# A minibinder against a Xanthomonadales barstar domain protein

The binder covers one helix of its target, a barstar (barnase inhibitor) domain-containing protein from Xanthomonadales, along with the loops and short strands around it. This surface mixes nonpolar side chains with acidic ones and exposed backbone.

Target sequence: MMLISAESLRFDLRGLRMTNTGSALREWTSAAGDTLGVQFVDGPPDLTADLSDLPGLRRFYRERAAADGYGLIECDTLRVAGCAAVRVVLKLPQQPSGLSYLASLVLPFRDFGFLVRVHCVERGTTGMREALVLDHAMASGQVTQSEHGDLLGWARDPYGDTGRSGLLWNLSDARAHDARFPDHALSRARSLLDRVAATLRIDDNVRAAPAFVHRGGKRPWWRRW

Starting binder, 89 residues: MSKEAEELLDVIYKIFSIRDIESEEYKELSKEFEVKILKYAEIQAKDPKARKRILMAGRRFLEDDDPLKKEDQLVYVIAQVGQIERANQ

This is the structural model for those sequences.
Amino acid sequence: MMLISAESLRFDLRGLRMTNTGSALREWTSAAGDTLGVQFVDGPPDLTADLSDLPGLRRFYRERAAADGYGLIECDTLRVAGCAAVRVVLKLPQQPSGLSYLASLVLPFRDFGFLVRVHCVERGTTGMREALVLDHAMASGQVTQSEHGDLLGWARDPYGDTGRSGLLWNLSDARAHDARFPDHALSRARSLLDRVAATLRIDDNVRAAPAFVHRGGKRPWWRRW
Amino acid sequence: MSKEAEELLDVIYKIFSIRDIESEEYKELSKEFEVKILKYAEIQAKDPKARKRILMAGRRFLEDDDPLKKEDQLVYVIAQVGQIERANQ
């Protein structure tokens, strides 16, 4: 088998400067200070659900996010360059304030996998995307207030589960708002990950590799977000 | 937009640009915010329920220690200002 490494994945690098290189990990930074990484993991992926079990994948990522105090925004399955993948978008608290966003593609195979991660931090004035979306949603009646001032219809678990902790999804996290807020960190994270997915080229030896098989084991090889 | 809304929103916008909630600048703007939201609510919040809601959000901002919860309350105040301004036109 030809060597498989982080270099086995190639994509549109416009506006990105390489900041780390290696067979297991390659990293870049954008002019905006966002980071992109491609990690190769040489070992069987130990996802807790089959890729055909989207509800199971969503439950797994929601629970992992909540345990760390993060919030799940998206978890979907897709095909990228002919390979099965999972897209995950998280929001993370930042010190001393604000959020950052982590948008990831997981490309699992039987004996190895790739993790593509985009990390974008809120900078400058924060809160305006949320404020503008909330104002519109209240004006239209989509969001209402209780007599105690609680917002009804604003924040929820993104996939309808109950009793979850962590940061909740809210209406401003919806992809539909990205075009209006192109410089917002969530918009930047989605846009860069979408560009990677759309322009991804994968070496033939990787595309020919045996597909991921869920084994039910609990050995996580992708603990890094 | 009323002058009182412009003054209140200007203070909120300045607060949003400051990351360190323990800084002297943040503390001074928080005091200015309290003055401006009380003035705004008295002059522009004609509906007693709207007045109570905007003042409740302002109090929660001032009292909460969590930066993310404080930001959420300011987001909420901005939305309340929008609703009050539209009701007054």

Helix 4 of the binder lies along the target helix that carries M128, A131, L134, D135 and M138. On one side, binder helix 1 and the following loop meet the target loops around S97 and T126. On the other, binder helix 3 faces target Q145 and H148.

All structures and outcomes here are computed, and none is measured in an experiment. Each step makes one mutation in the parent, the best binder up to that point, and is compared with it.

## Step 1: Q80I

Q80I, in binder helix 4, decreases predicted affinity. The parent's glutamine forms a hydrogen bond with target Q145, which an isoleucine side chain cannot do. Losing a well-fitted polar partner is a plausible cause, but the variant cannot be placed reliably on the target, so its contacts are unknown. Q80 stays.

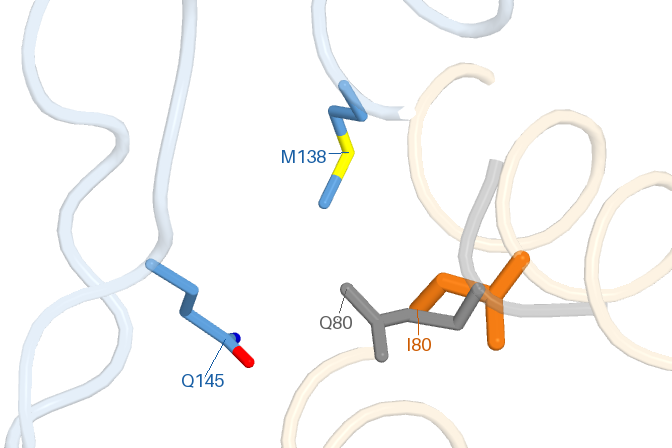
Q80I beside target M138 and Q145, with the old side chain in gray, the new one in orange and target residues in blue. In every panel, a dashed line is a polar contact in that particular model; the discussion ignores those that don't recur across predictions.

## Step 2: R53N

Predicted affinity increases with R53N in helix 3, and this variant becomes the parent. Arginine and asparagine both rest against target Q145 and hydrogen bond to it. Elsewhere, binder P67 loses its contact with target P96. The contacts alone do not explain the gain, though the shorter side chain may give up less freedom of motion to make its bond.

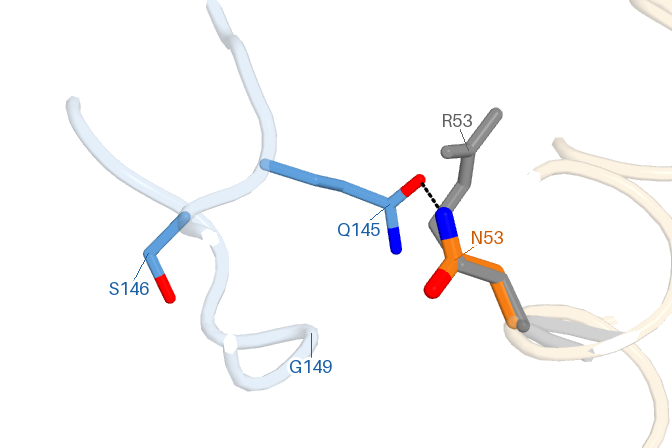
R53N with target Q145, S146 and G149.

## Step 3: R60D

R60D, also in helix 3, is predicted to be very harmful and is dropped. The arginine only grazes target H148, G149 and D150, yet with aspartate the binder has no dependable placement. Arginine's reach and positive charge may suit this loop, whereas aspartate is short and brings a negative charge toward target D150.

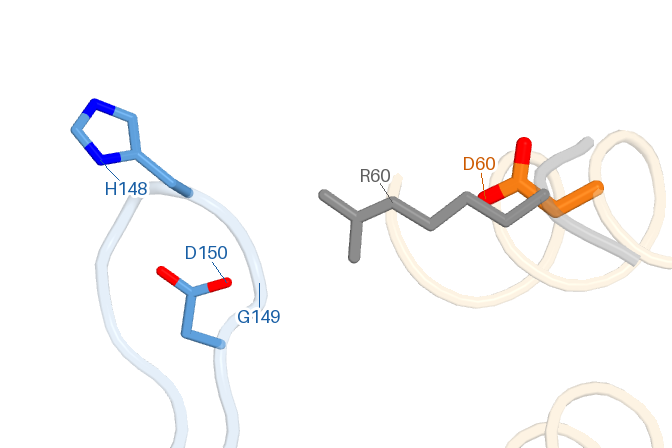
R60D with target H148, G149 and D150.

## Step 4: K52I

Predicted affinity decreases sharply with K52I in helix 3, so the lysine remains. It makes only light contact with target E147, and the variant's binding geometry is uncertain. Opposite charges attract without close packing, so isoleucine may remove a useful attraction to that glutamate.

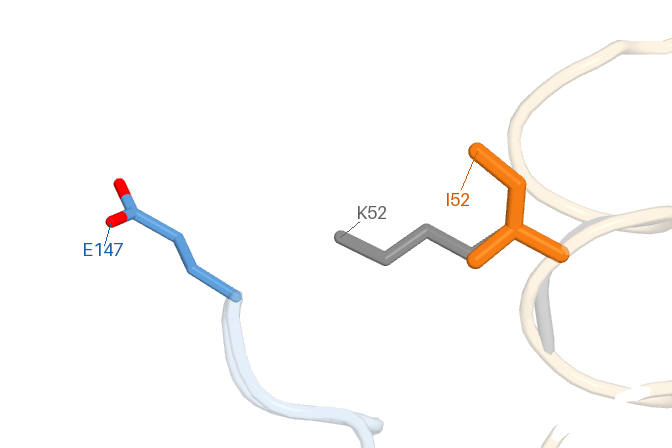
K52I near target E147, with the variant laid onto the parent's pose.

## Step 5: A79Q

A79Q, in helix 4, brings a large decrease in predicted affinity. The alanine's methyl group sits against target L134 and D135, where the two helices meet. No trustworthy complex emerges for glutamine, but a likely reading is that there is too little room for it. The parent keeps A79.

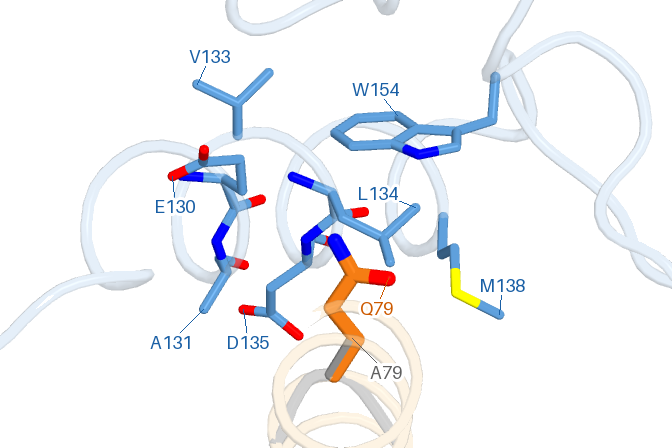
A79Q laid onto the parent's pose, with target E130, A131, V133, L134, D135, M138 and W154.

## Step 6: Y76L

Y76L, in helix 4, is predicted to be very helpful and is carried forward with R53N. Tyrosine touches target L134 and L151, while leucine keeps only L151. Binder E71 also loses a hydrogen bond to the backbone of target G127. Added contacts therefore do not account for the gain. A smaller, wholly nonpolar side chain may let the helix settle more comfortably on this hydrophobic patch.

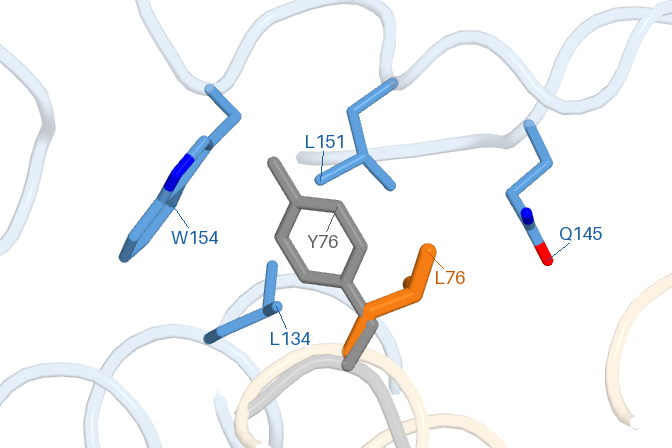
Y76L with target L134, Q145, L151 and W154.

## Step 7: L68F

With L68F, near the start of helix 4, predicted affinity decreases greatly. Leucine nestles among target P93, G98, L99 and L167, but phenylalanine reaches only L99. The rigid ring seems to fit this hollow poorly, although it too is hydrophobic. Binder E71 regains its bond to the backbone of target G127 without making up the loss, and L68 is retained.

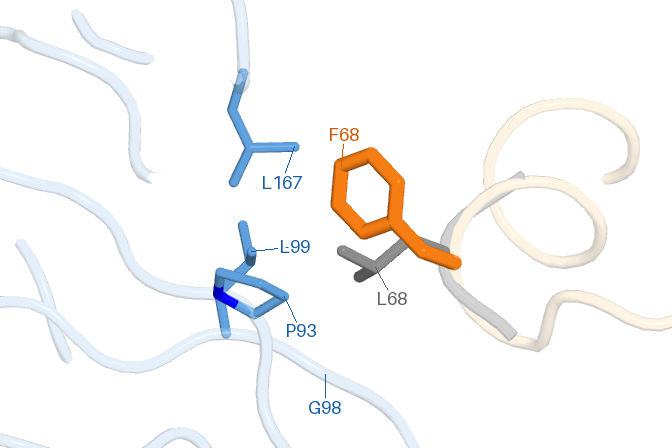
L68F with target P93, G98, L99 and L167.

## Step 8: Q80Y

Q80Y, in helix 4, is predicted to be strongly harmful and is not kept. Like glutamine, tyrosine hydrogen bonds to target Q145, and it adds packing against Q145 and M138. The bond from binder E71 to the backbone of target G127 also returns. These contacts leave the loss unexplained. Taken with Q80I, the result suggests that the site favors glutamine's combination of polarity, flexibility and modest size.

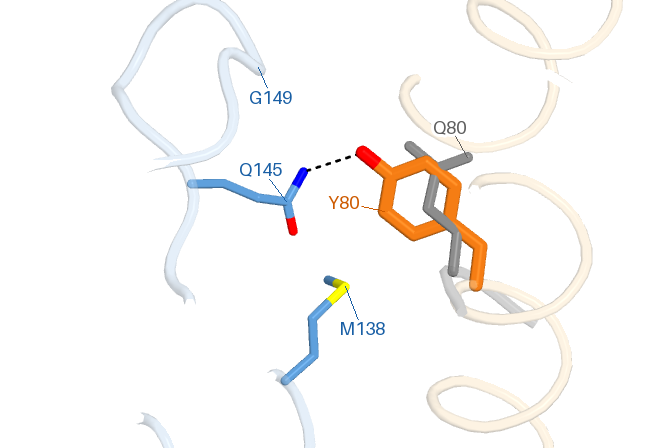
Q80Y with target M138, Q145 and G149.

## Step 9: R19N

A steep decrease in predicted affinity follows R19N, in the loop after helix 1. The parent's R19 hydrogen bonds to target S97 through both its backbone and its side chain, and also to the backbone of target E122. Asparagine merely leans on target P96.

Nearby, binder F16 loses its backbone bond to target T126 and its contact with G127, while binder E71 gains a bond to the backbone of target G98. Asparagine is probably too short to bridge the two target loops, and R19 stays.

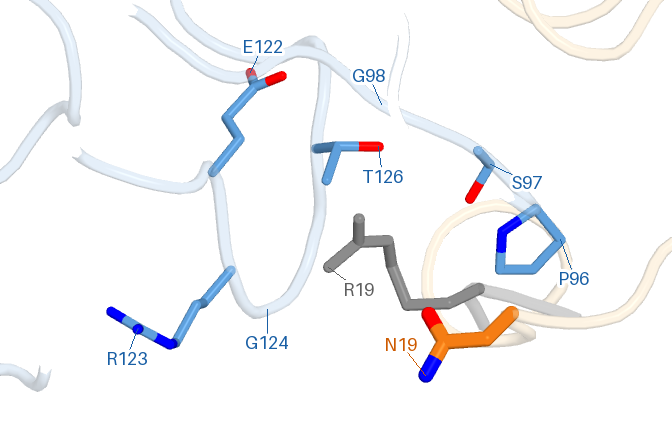
R19N with target P96, S97, G98, E122, R123, G124 and T126.

## Step 10: R60V

R60V, in helix 3, greatly decreases predicted affinity and is set aside. In this parent the arginine just brushes target H148, and valine makes no consistent contact with the target. Since neutral valine and acidic aspartate both fare badly, repulsion cannot be the whole explanation. Losing arginine's length or charge may be the common cause, though so faint a contact does not explain the size of the effect.

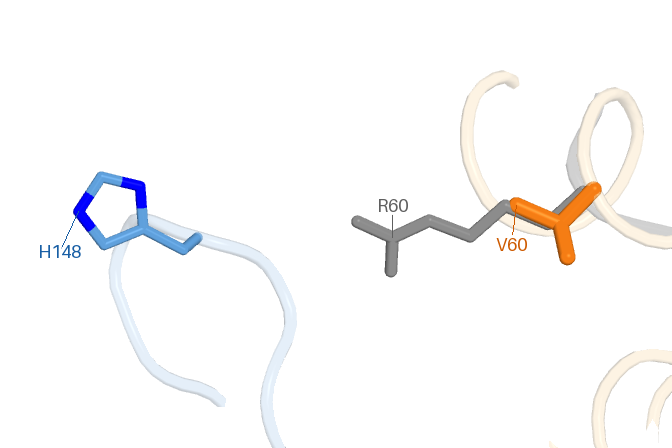
R60V with target H148.

## Step 11: Q83D

Q83D, toward the end of helix 4, is predicted to be harmful, and the glutamine remains. Both side chains lie against target M138, so the contacts offer no clear reason. Aspartate is less favorable in a helix, and its charge may be unwelcome beside a methionine on an already acidic target helix.

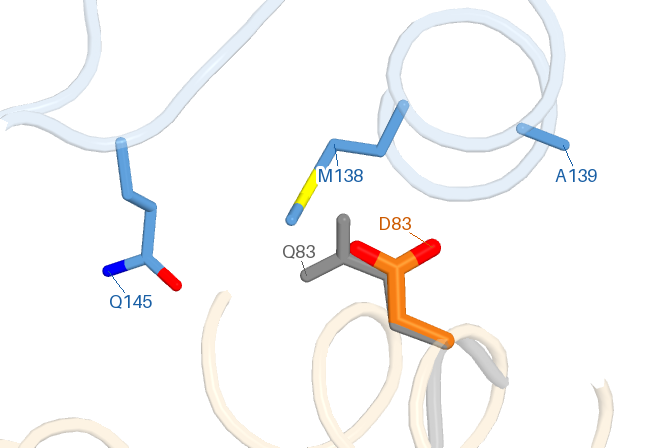
Q83D with target M138, A139 and Q145.

## Step 12: Y13K

Y13K, in helix 1, is predicted to be harmless but offers no clear gain, so the parent is unchanged. Tyrosine rests on target M128, whereas lysine only skims target T125. Binder R19 loses its side-chain bonds to target S97, and binder E71 stops packing against target T126. These contacts may be dispensable, or a positive charge near an acidic surface may offset their loss.

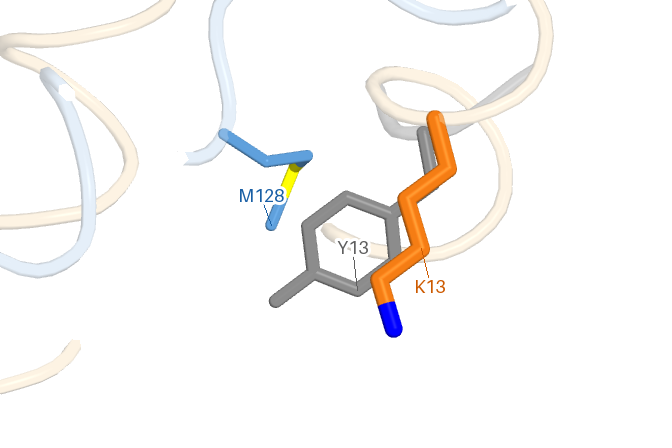
Y13K with target M128.

## Step 13: R19A

Predicted affinity decreases heavily with the loop mutation R19A, which is discarded. Alanine touches target P96 but makes none of arginine's hydrogen bonds to S97 and E122. Binder F16 again loses its backbone bond to target T126, and binder L68 loses contact with target G98 and L99. Both short replacements disturb their neighbors, which suggests that arginine holds this side of the interface in register.

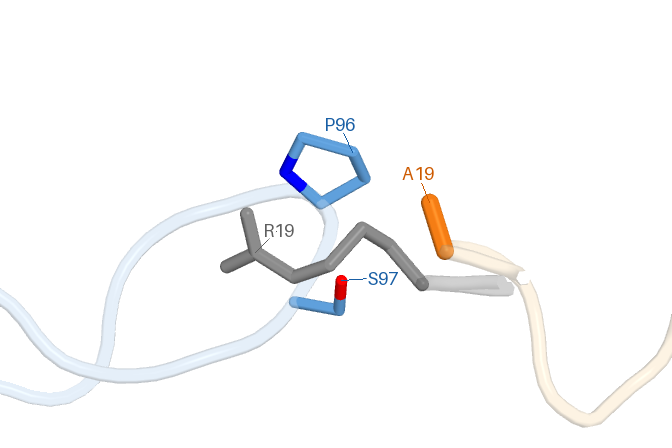
R19A with target P96 and S97, with the parent binder laid onto the new pose.

## Step 14: F16L

F16L, in helix 1, increases predicted affinity and joins R53N and Y76L in the parent. Phenylalanine spreads across target T126, G127 and M128. Leucine touches only T126, keeping the backbone-to-backbone hydrogen bond and adding another from its own backbone.

Binder S17 now meets target T125, binder R19 trades its side-chain bonds with target S97 for a bond to T126, and binder V75 loses contact with target L134. The smaller side chain may allow a closer polar fit around target T126.

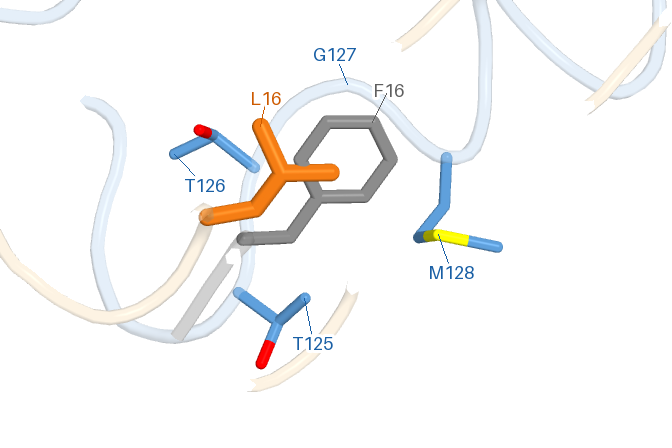
F16L with target T125, T126, G127 and M128.

## Step 15: V75N

V75N, in the middle of helix 4, is predicted to be highly harmful, so valine stays. Valine fits against target G127, E130 and A131. Asparagine loses E130, though it adds a hydrogen bond to the G127 backbone. Binder L76 shifts from target L151 to L134, and binder R19 exchanges its bond to target T126 for bonds to the S97 and E122 backbones. Burying a polar amide here probably costs more than its new bond repays.

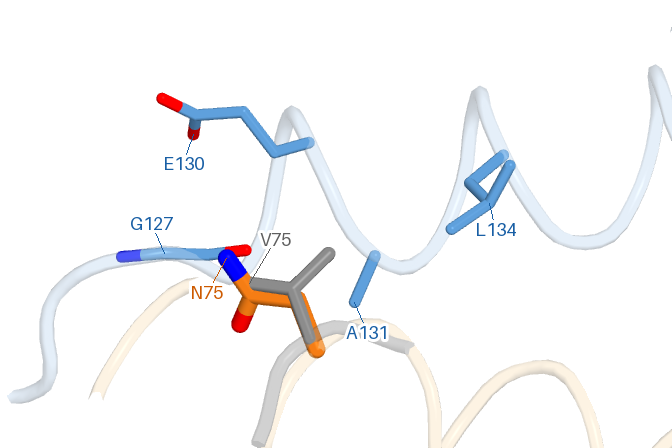
V75N with target G127, E130, A131 and L134.

## The design with F16L, R53N and Y76L

The best design of the series carries F16L, R53N and Y76L. Its predicted affinity is far higher than that of the start, and its interface is modelled with confidence.

Final binder sequence: MSKEAEELLDVIYKILSIRDIESEEYKELSKEFEVKILKYAEIQAKDPKARKNILMAGRRFLEDDDPLKKEDQLVLVIAQVGQIERANQ

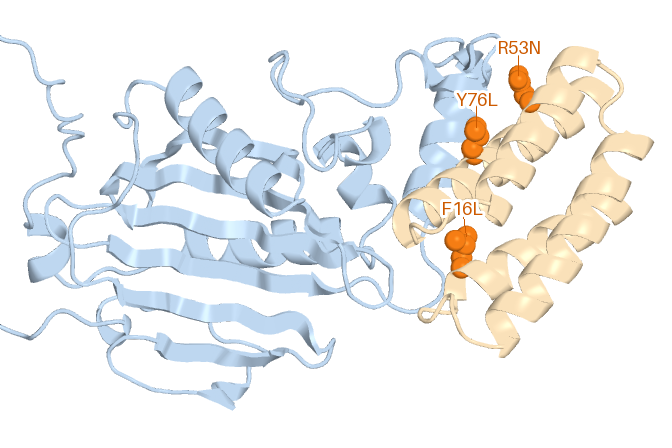
The whole final complex, with the target in pale blue, the binder in pale orange and the side chains of binder L16, N53 and L76 as orange spheres.

## What this target wants from a binder

The predictions favor compact nonpolar side chains along binder helix 4: L68 in the hollow by target L99, V75 against target G127 and A131, A79 against target L134 and D135, and L76 on target L151. Leucine is also preferred at binder position 16, beside target T126. Aromatic rings at 16, 68 and 76, and amides at 75 and 79, are best avoided.

Around this core, the predictions favor a long R19 that hydrogen bonds to the target loops, and neutral amides at binder N53 and Q80, facing target Q145, and at Q83, facing target M138. They also favor keeping binder K52 and R60, both long and positive, near the target loop from E147 to D150, even where contact looks slight. Binder position 13 accepts either tyrosine or lysine.

Shortening R19, making 52 or 60 nonpolar, placing aspartate at 60 or 83, or replacing Q80 with isoleucine or tyrosine all decrease predicted affinity. On this surface, a side chain of suitable size and polarity appears to matter more than an extra contact.